# Editing a helical minibinder against an archaeal Nmd3 domain

The starting design is a 76-residue, strongly acidic minibinder that lays its first and third helices against a basic face of the target, the Nmd3 N-terminal domain-containing protein from a Candidatus Woesearchaeota archaeon. Every structure and outcome here is a prediction of how the two proteins meet, and none was measured at the bench.

Target sequence: MQKQKHAKYYEGILQLRNPTKEIISFVRKKIEKSRTNIAKEIRLKNGIDLYLSSQRFTRQLGLLLQKRFPGILITSRKLHTISKKTGKRLYRVTVLFKYLPIKLGKQITFKGMKLTVVQIERNTIIAKELSGKKHKIKLKELADLILP

Starting binder: QEADIEDLREELEDQLDALEQLAVINPNSKSARAYLESFRAAAAKANDEEELEALIEELDEFIDLLFDDFEDDEDQ

Here is the predicted structure of the unmutated complex.
Amino acid sequence: MQKQKHAKYYEGILQLRNPTKEIISFVRKKIEKSRTNIAKEIRLKNGIDLYLSSQRFTRQLGLLLQKRFPGILITSRKLHTISKKTGKRLYRVTVLFKYLPIKLGKQITFKGMKLTVVQIERNTIIAKELSGKKHKIKLKELADLILP
Amino acid sequence: QEADIEDLREELEDQLDALEQLAVINPNSKSARAYLESFRAAAAKANDEEELEALIEELDEFIDLLFDDFEDDEDQ
Repeated sequence: MQKQKHAKYYEGILQLRNPTKEIISFVRKKIEKSRTNIAKEIRLKNGIDLYLSSQRFTRQLGLLLQKRFPGILITSRKLHTISKKTGKRLYRVTVLFKYLPIKLGKQITFKGMKLTVVQIERNTIIAKELSGKKHKIKLKELADLILP
Repeated sequence: QEADIEDLREELEDQLDALEQLAVINPNSKSARAYLESFRAAAAKANDEEELEALIEELDEFIDLLFDDFEDDEDQ
């Protein structure tokens, strides 16, 4: 028999920022169909924090969000405890997903330049001037300009 | 009580999608791409609940290992 974890137990925090109704619905459906419990839910002005019982599920859900929706995924982890019996490290993970409606072909203004997004990579985009000159821009730089 | 085979296939596809996304965001991870192809082949051959559950657990562990290799920076 598998030991049950208490209702307030969590290993991960999924942080959604500027989520659409579609993003929230997607997240809740995935959690509902999983064995993961929501230990705590904190509503913020521009987002929601979900404290989830599974670290693995929290990380996987973040990757699914980034694959499905345009946005920035930021993952960090912090050592929570070390098992005195086995020496195994137990981590608590924080997964932030900032909705950022940037897609291929979108025109943006960056540092006074009008650019067209031609490629989206890990944490950068490649955007092109009308002249054809390409710029490699970190998504963090765009998030500061687009999201108030 | 028992997980429906279709629910298990959906969970497996979600894991494969997560692994694929991990390979996209870390282009130097040739292991992620190589193993993705192997896991997709195994998923196509799995026919029952026991095989699907075993694959899901194996994928969970593999993705976990890749996250350990990928997340070497922490904001303290």

On binder helix 1, E10 and D14 form salt bridges with target K30, E10 also reaches K33, and E20 pairs with K67. Binder A18, Q21 and L22 gather around target L63, while I25 meets R122 in a target loop. On helix 3, binder F67 lies against target R59 and L63, D64 pairs with R56 and R59, and D68 with R77. A script chooses the edits, applying them each round to the current lead.

## Helix 1 along the target's helical face

Round 1 makes A18I, which is expected to enhance affinity. The alanine touched target Q60 and L63; the isoleucine keeps Q60, and the whole binder shifts. Binder F67 gains contact with Q60, while the salt bridges from binder D64 to target R59 and from D68 to R77 are lost. The larger hydrophobic side chain may fill the space between the helices better, though the shift makes the cause hard to isolate. A18I is carried forward.

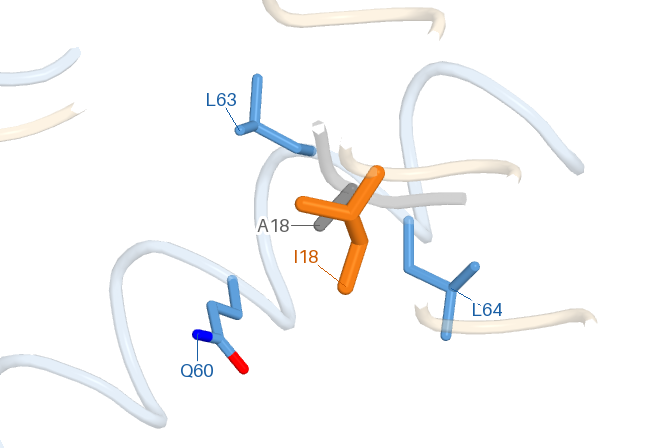
A18I beside target Q60, L63 and L64, with the old side chain gray, the new one orange and target residues blue. The close-ups each come from a single predicted structure, whose polar contacts are dashed; the text follows the consensus of the predictions, so the two can differ.

Round 2 combines E20K and L22F, and predicted affinity falls. Binder E20 had a salt bridge with target K67, and the lysine puts a positive charge beside it instead. F22 rests on target L63 as the leucine did, and binder D60 loses its bridge to target R56. Charge repulsion is the likeliest culprit, but neither edit is tested alone, and both are dropped.

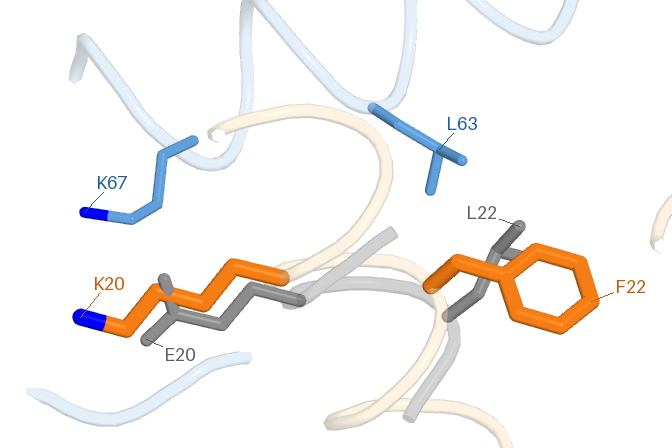
E20K and L22F with target L63 and K67.

V24I, in round 3, is expected to leave affinity about the same. The valine lay against target R122, whereas the isoleucine finds no lasting contact, and binder I25 also comes away from R122. That packing apparently contributes little in this design. The current lead stays.

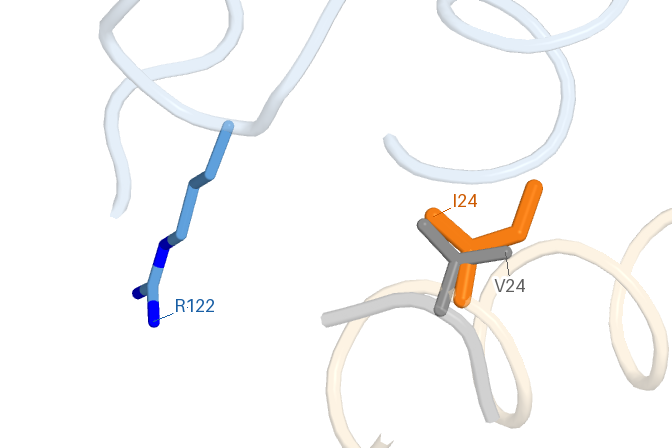
V24I near target R122.

## The middle of helix 3

In round 4, F67V is expected to reduce affinity sharply. The phenylalanine spanned target R59, Q60 and L63, and with valine the binder can no longer be placed reliably. A broad ring can cover both a leucine and the aliphatic stems of polar side chains, and valine is probably too short to do so. F67 stays.

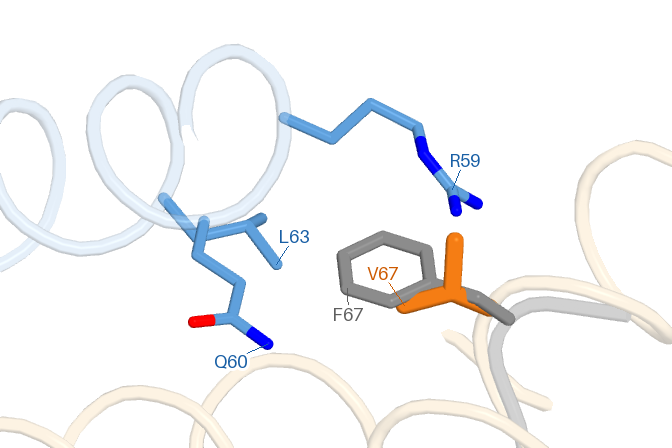
F67V overlaid on the earlier pose, with target R59, Q60 and L63.

Round 5 pairs I63L with D64L, for a large predicted loss of affinity. Binder I63 only grazed target Q60, but D64 lay against target R56 and formed a salt bridge with it. The variant has no trustworthy docked position. Replacing an arginine's acidic partner with leucine is a plausible cause, although I63L could contribute. Neither edit is kept.

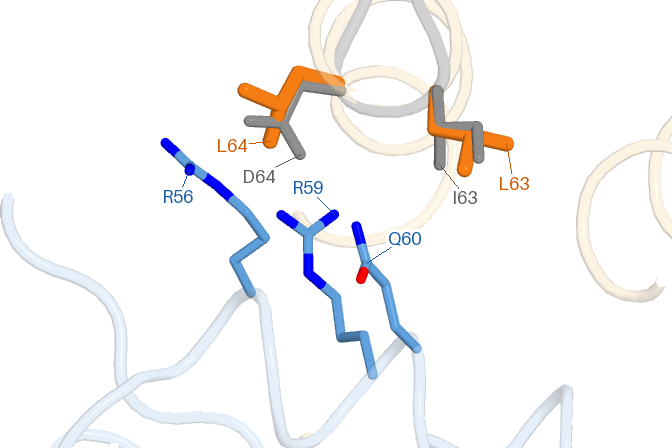
I63L and D64L overlaid on the earlier pose, with target R56, R59 and Q60.

Little change in affinity is expected from round 6, D60Y. The aspartate was paired with target R56, and the tyrosine makes no consistent contact. Binder D68 picks up R56 instead, which may compensate: several acids on helix 3 are within reach of this arginine. The edit is not adopted.

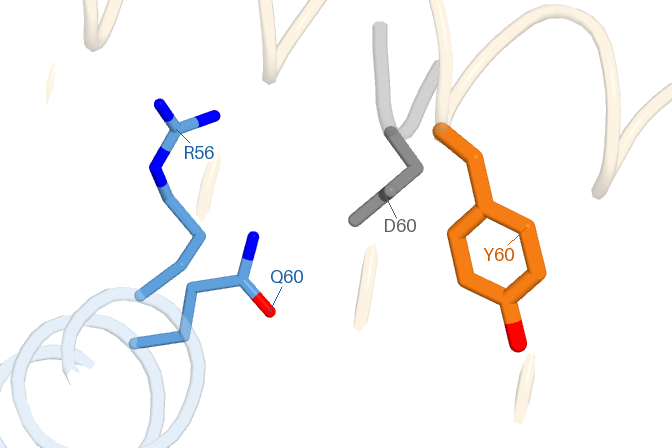
D60Y near target R56 and Q60.

## The ends and flank of helix 1

Round 7 brings I25S, with predicted affinity essentially unchanged. The isoleucine rested on target R122, which the small, polar serine only brushes, and binder I18 gains contact with target L64. Hydrophobic bulk at position 25 seems dispensable, but the current lead keeps its isoleucine.

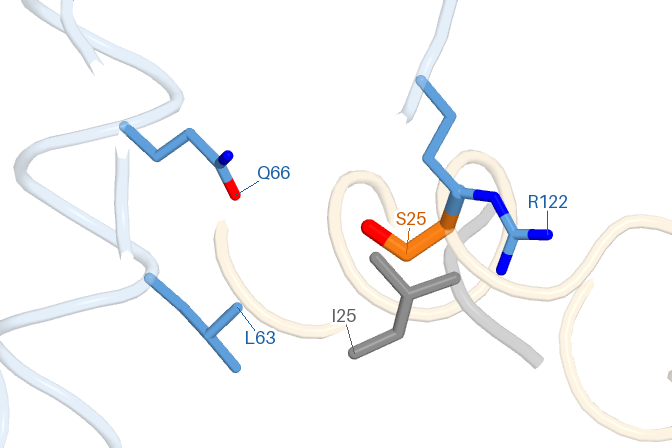
I25S with target L63, Q66 and R122.

E10K follows in round 8 and is expected to reduce affinity greatly. The glutamate bridged target K30 and K33, and with lysine no dependable pose emerges. The reversal presumably replaces attraction to both lysines with repulsion. E10 is retained.

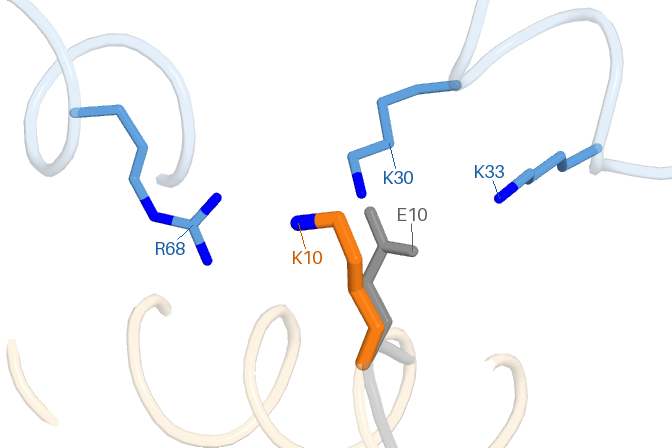
E10K overlaid on the earlier pose, with target K30, K33 and R68.

In round 9, Q15D is expected to lower affinity. The glutamine just reached target Q60, and the aspartate has no stable partner. Elsewhere, binder D7 loses a salt bridge to target K33 and I25 leaves R122, while I18 gains L64. The local contacts do not explain the decline, though aspartate's poor helix propensity might. The edit is discarded.

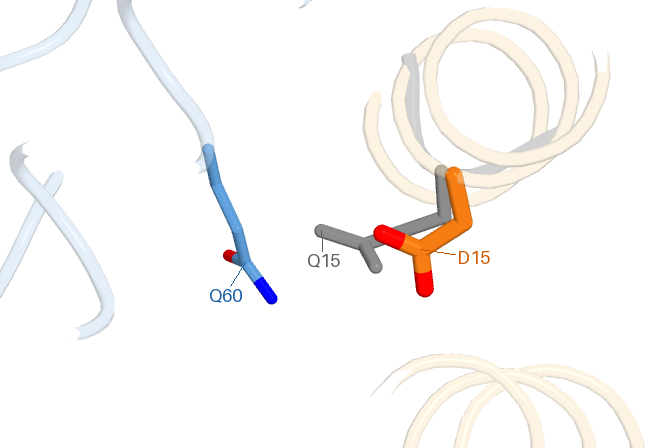
Q15D near target Q60.

## Residue 14 and the outer contacts

Round 10 makes D14A and V24I together, and predicted affinity drops steeply. Binder D14 bridged target K30 and R68 while lying against L64, and V24 touched target R122. The variant cannot be docked with confidence. Since V24I alone made little difference, suspicion falls on the lost aspartate. The current lead is unchanged.

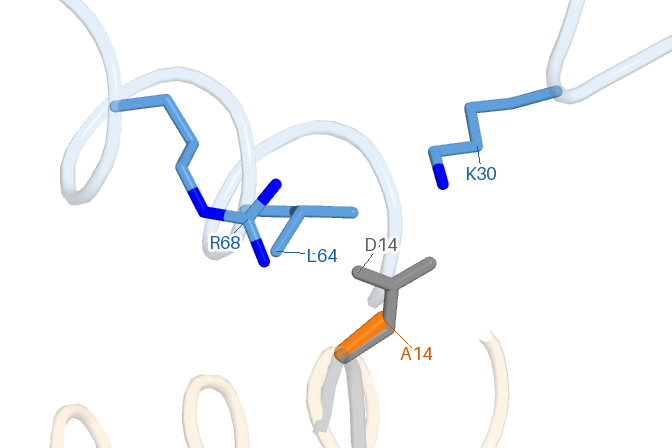
D14A overlaid on the earlier pose, with target K30, L64 and R68.

D14Q with E71Q, in round 11, is expected to reduce affinity severely. Binder D14 held target K30 and R68, and E71 on helix 3 held target R59 and R77. Glutamine can hydrogen-bond but has no charge, so neither position can make salt bridges, and the binder's placement becomes uncertain. The loss cannot be apportioned between the edits, and both are rejected.

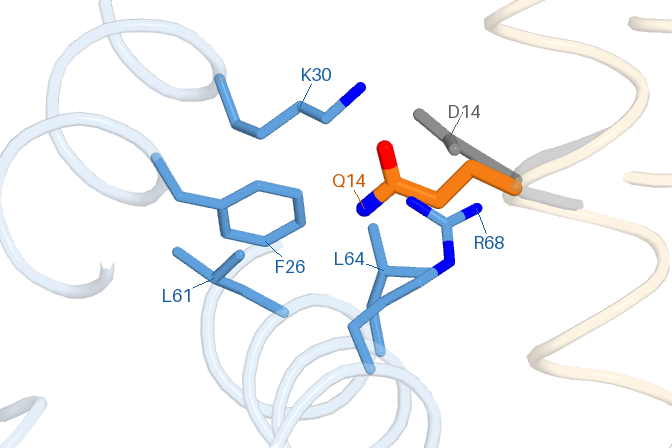
D14Q overlaid on the earlier pose, with target F26, K30, L61, L64 and R68.

Round 12 makes E71D, which is expected to enhance affinity. The aspartate preserves the glutamate's salt bridges to target R59 and R77 and its packing on R77, and adds a backbone hydrogen bond with that strand residue. Binder D68 gains a bridge to target R56 and D75 one to R89, while D60 loses its bridge to R56 and D64 its packing there. The shorter acid may draw the end of helix 3 closer to the target's strands without giving up charge. This variant becomes the current lead.

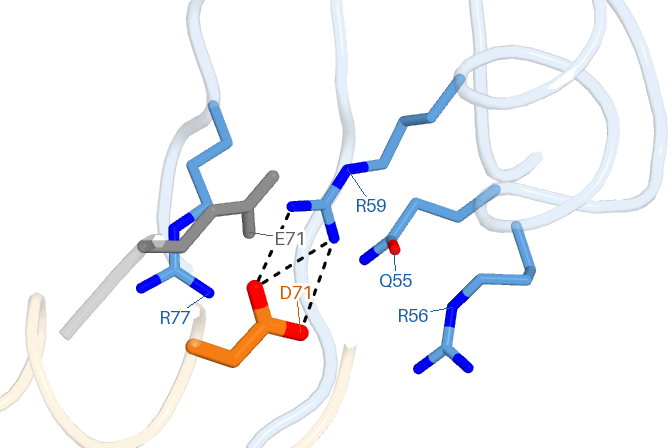
E71D with target Q55, R56, R59 and R77.

Round 13 joins V24I to D73A, and a gain in affinity is predicted. This time I24 lies against target R122, as the valine did. Position 73 has no persistent target contact before or after, but binder D71 now packs against target Y91. Alanine may steady the helix or ease crowding among the binder's acids. V24I alone was neutral in an earlier background, so neither edit can be credited separately. Both are carried forward.

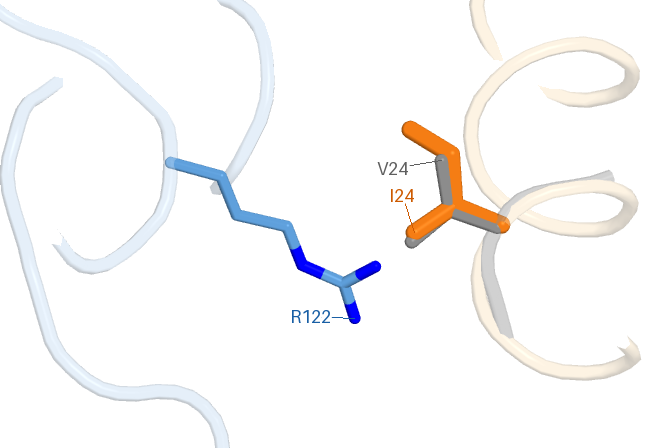
V24I beside target R122.

In round 14, D14A alone is expected to cut affinity drastically. The aspartate again bridged target K30 and R68 and touched L64, and without it there is no reliable pose. This isolates the effect suspected in round 10. Together with the glutamine variant, it suggests that the site needs a negative charge, and D14 stays.

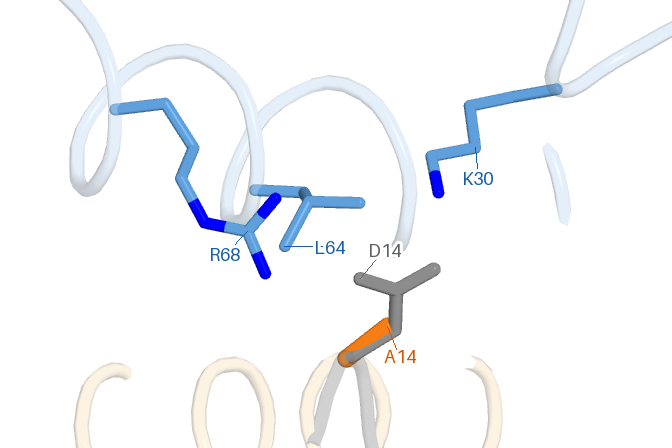
D14A overlaid on the earlier pose, with target K30, L64 and R68.

## The tail of helix 3

F70E, in round 15, leaves expected affinity much as it was. The phenylalanine made only glancing contact with target R59, and the glutamate forms no lasting one, while binder F67 regains target L63. An acid near an arginine seems to offer little unless the two actually pair. The edit is set aside.

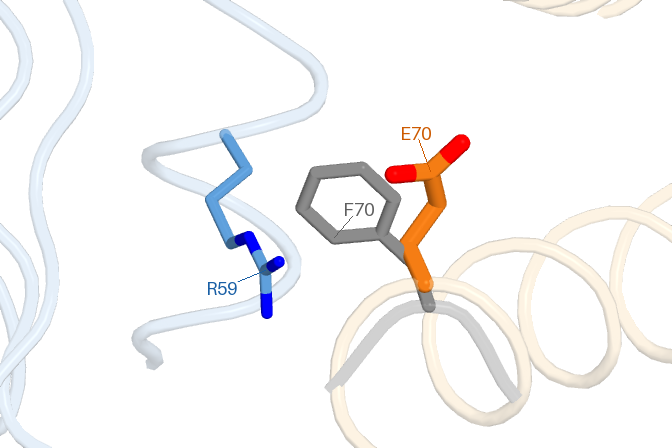
F70E near target R59.

Round 16 makes E74D, with no appreciable effect expected on affinity. Both acids form a salt bridge with target R77, so side-chain length appears to matter little here. The current lead keeps E74.

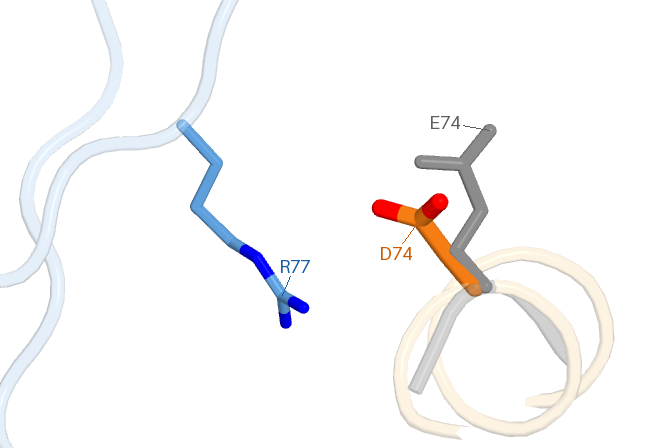
E74D beside target R77.

## The resulting complex

The best design overall comes from round 13 and carries A18I, V24I, E71D and D73A. Its interface is modelled with confidence, and its expected affinity is far higher than that of the starting design.

Final binder: QEADIEDLREELEDQLDILEQLAIINPNSKSARAYLESFRAAAAKANDEEELEALIEELDEFIDLLFDDFDDAEDQ

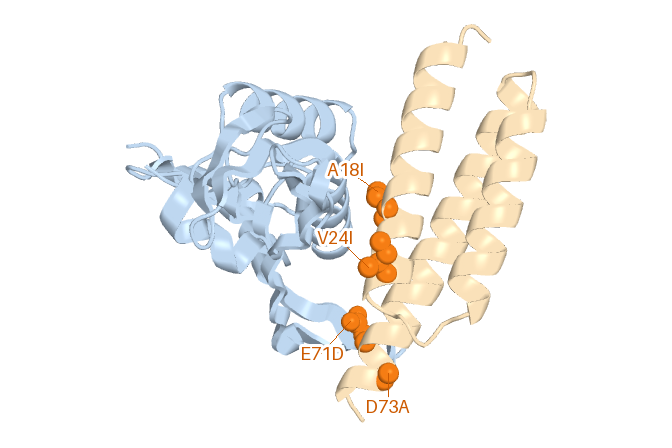
The final complex, with the target pale blue, the binder pale orange and the side chains that differ from the start as orange spheres.

## What this target wants

The predictions favor a compact hydrophobic center surrounded by well-placed acids. In the center, they prefer isoleucine to alanine at binder position 18, against target Q60 and L64, and phenylalanine to valine at 67, over target R56, R59 and Q60. Binder Q21 and L22 cover target L63.

On helix 1, the strongest evidence is for binder E10, facing target K30 and K33, and D14, between target K30 and R68. On helix 3, aspartate is favored over glutamate at 71, where it meets target R59, R77 and Y91. Binder E20 opposite target K67 and D64 opposite R56 also look worth keeping, though each was changed only alongside another edit. Positions 25, 60, 70 and 74 tolerate the substitutions tried, and I24 and A73 are supported only as a pair.

The predictions argue against putting lysine opposite the target's lysines, removing the charge at 14, shrinking the ring at 67 or placing aspartate at 15. Extra negative charge is not favored for its own sake; it appears to help where it has a specific basic partner on the target.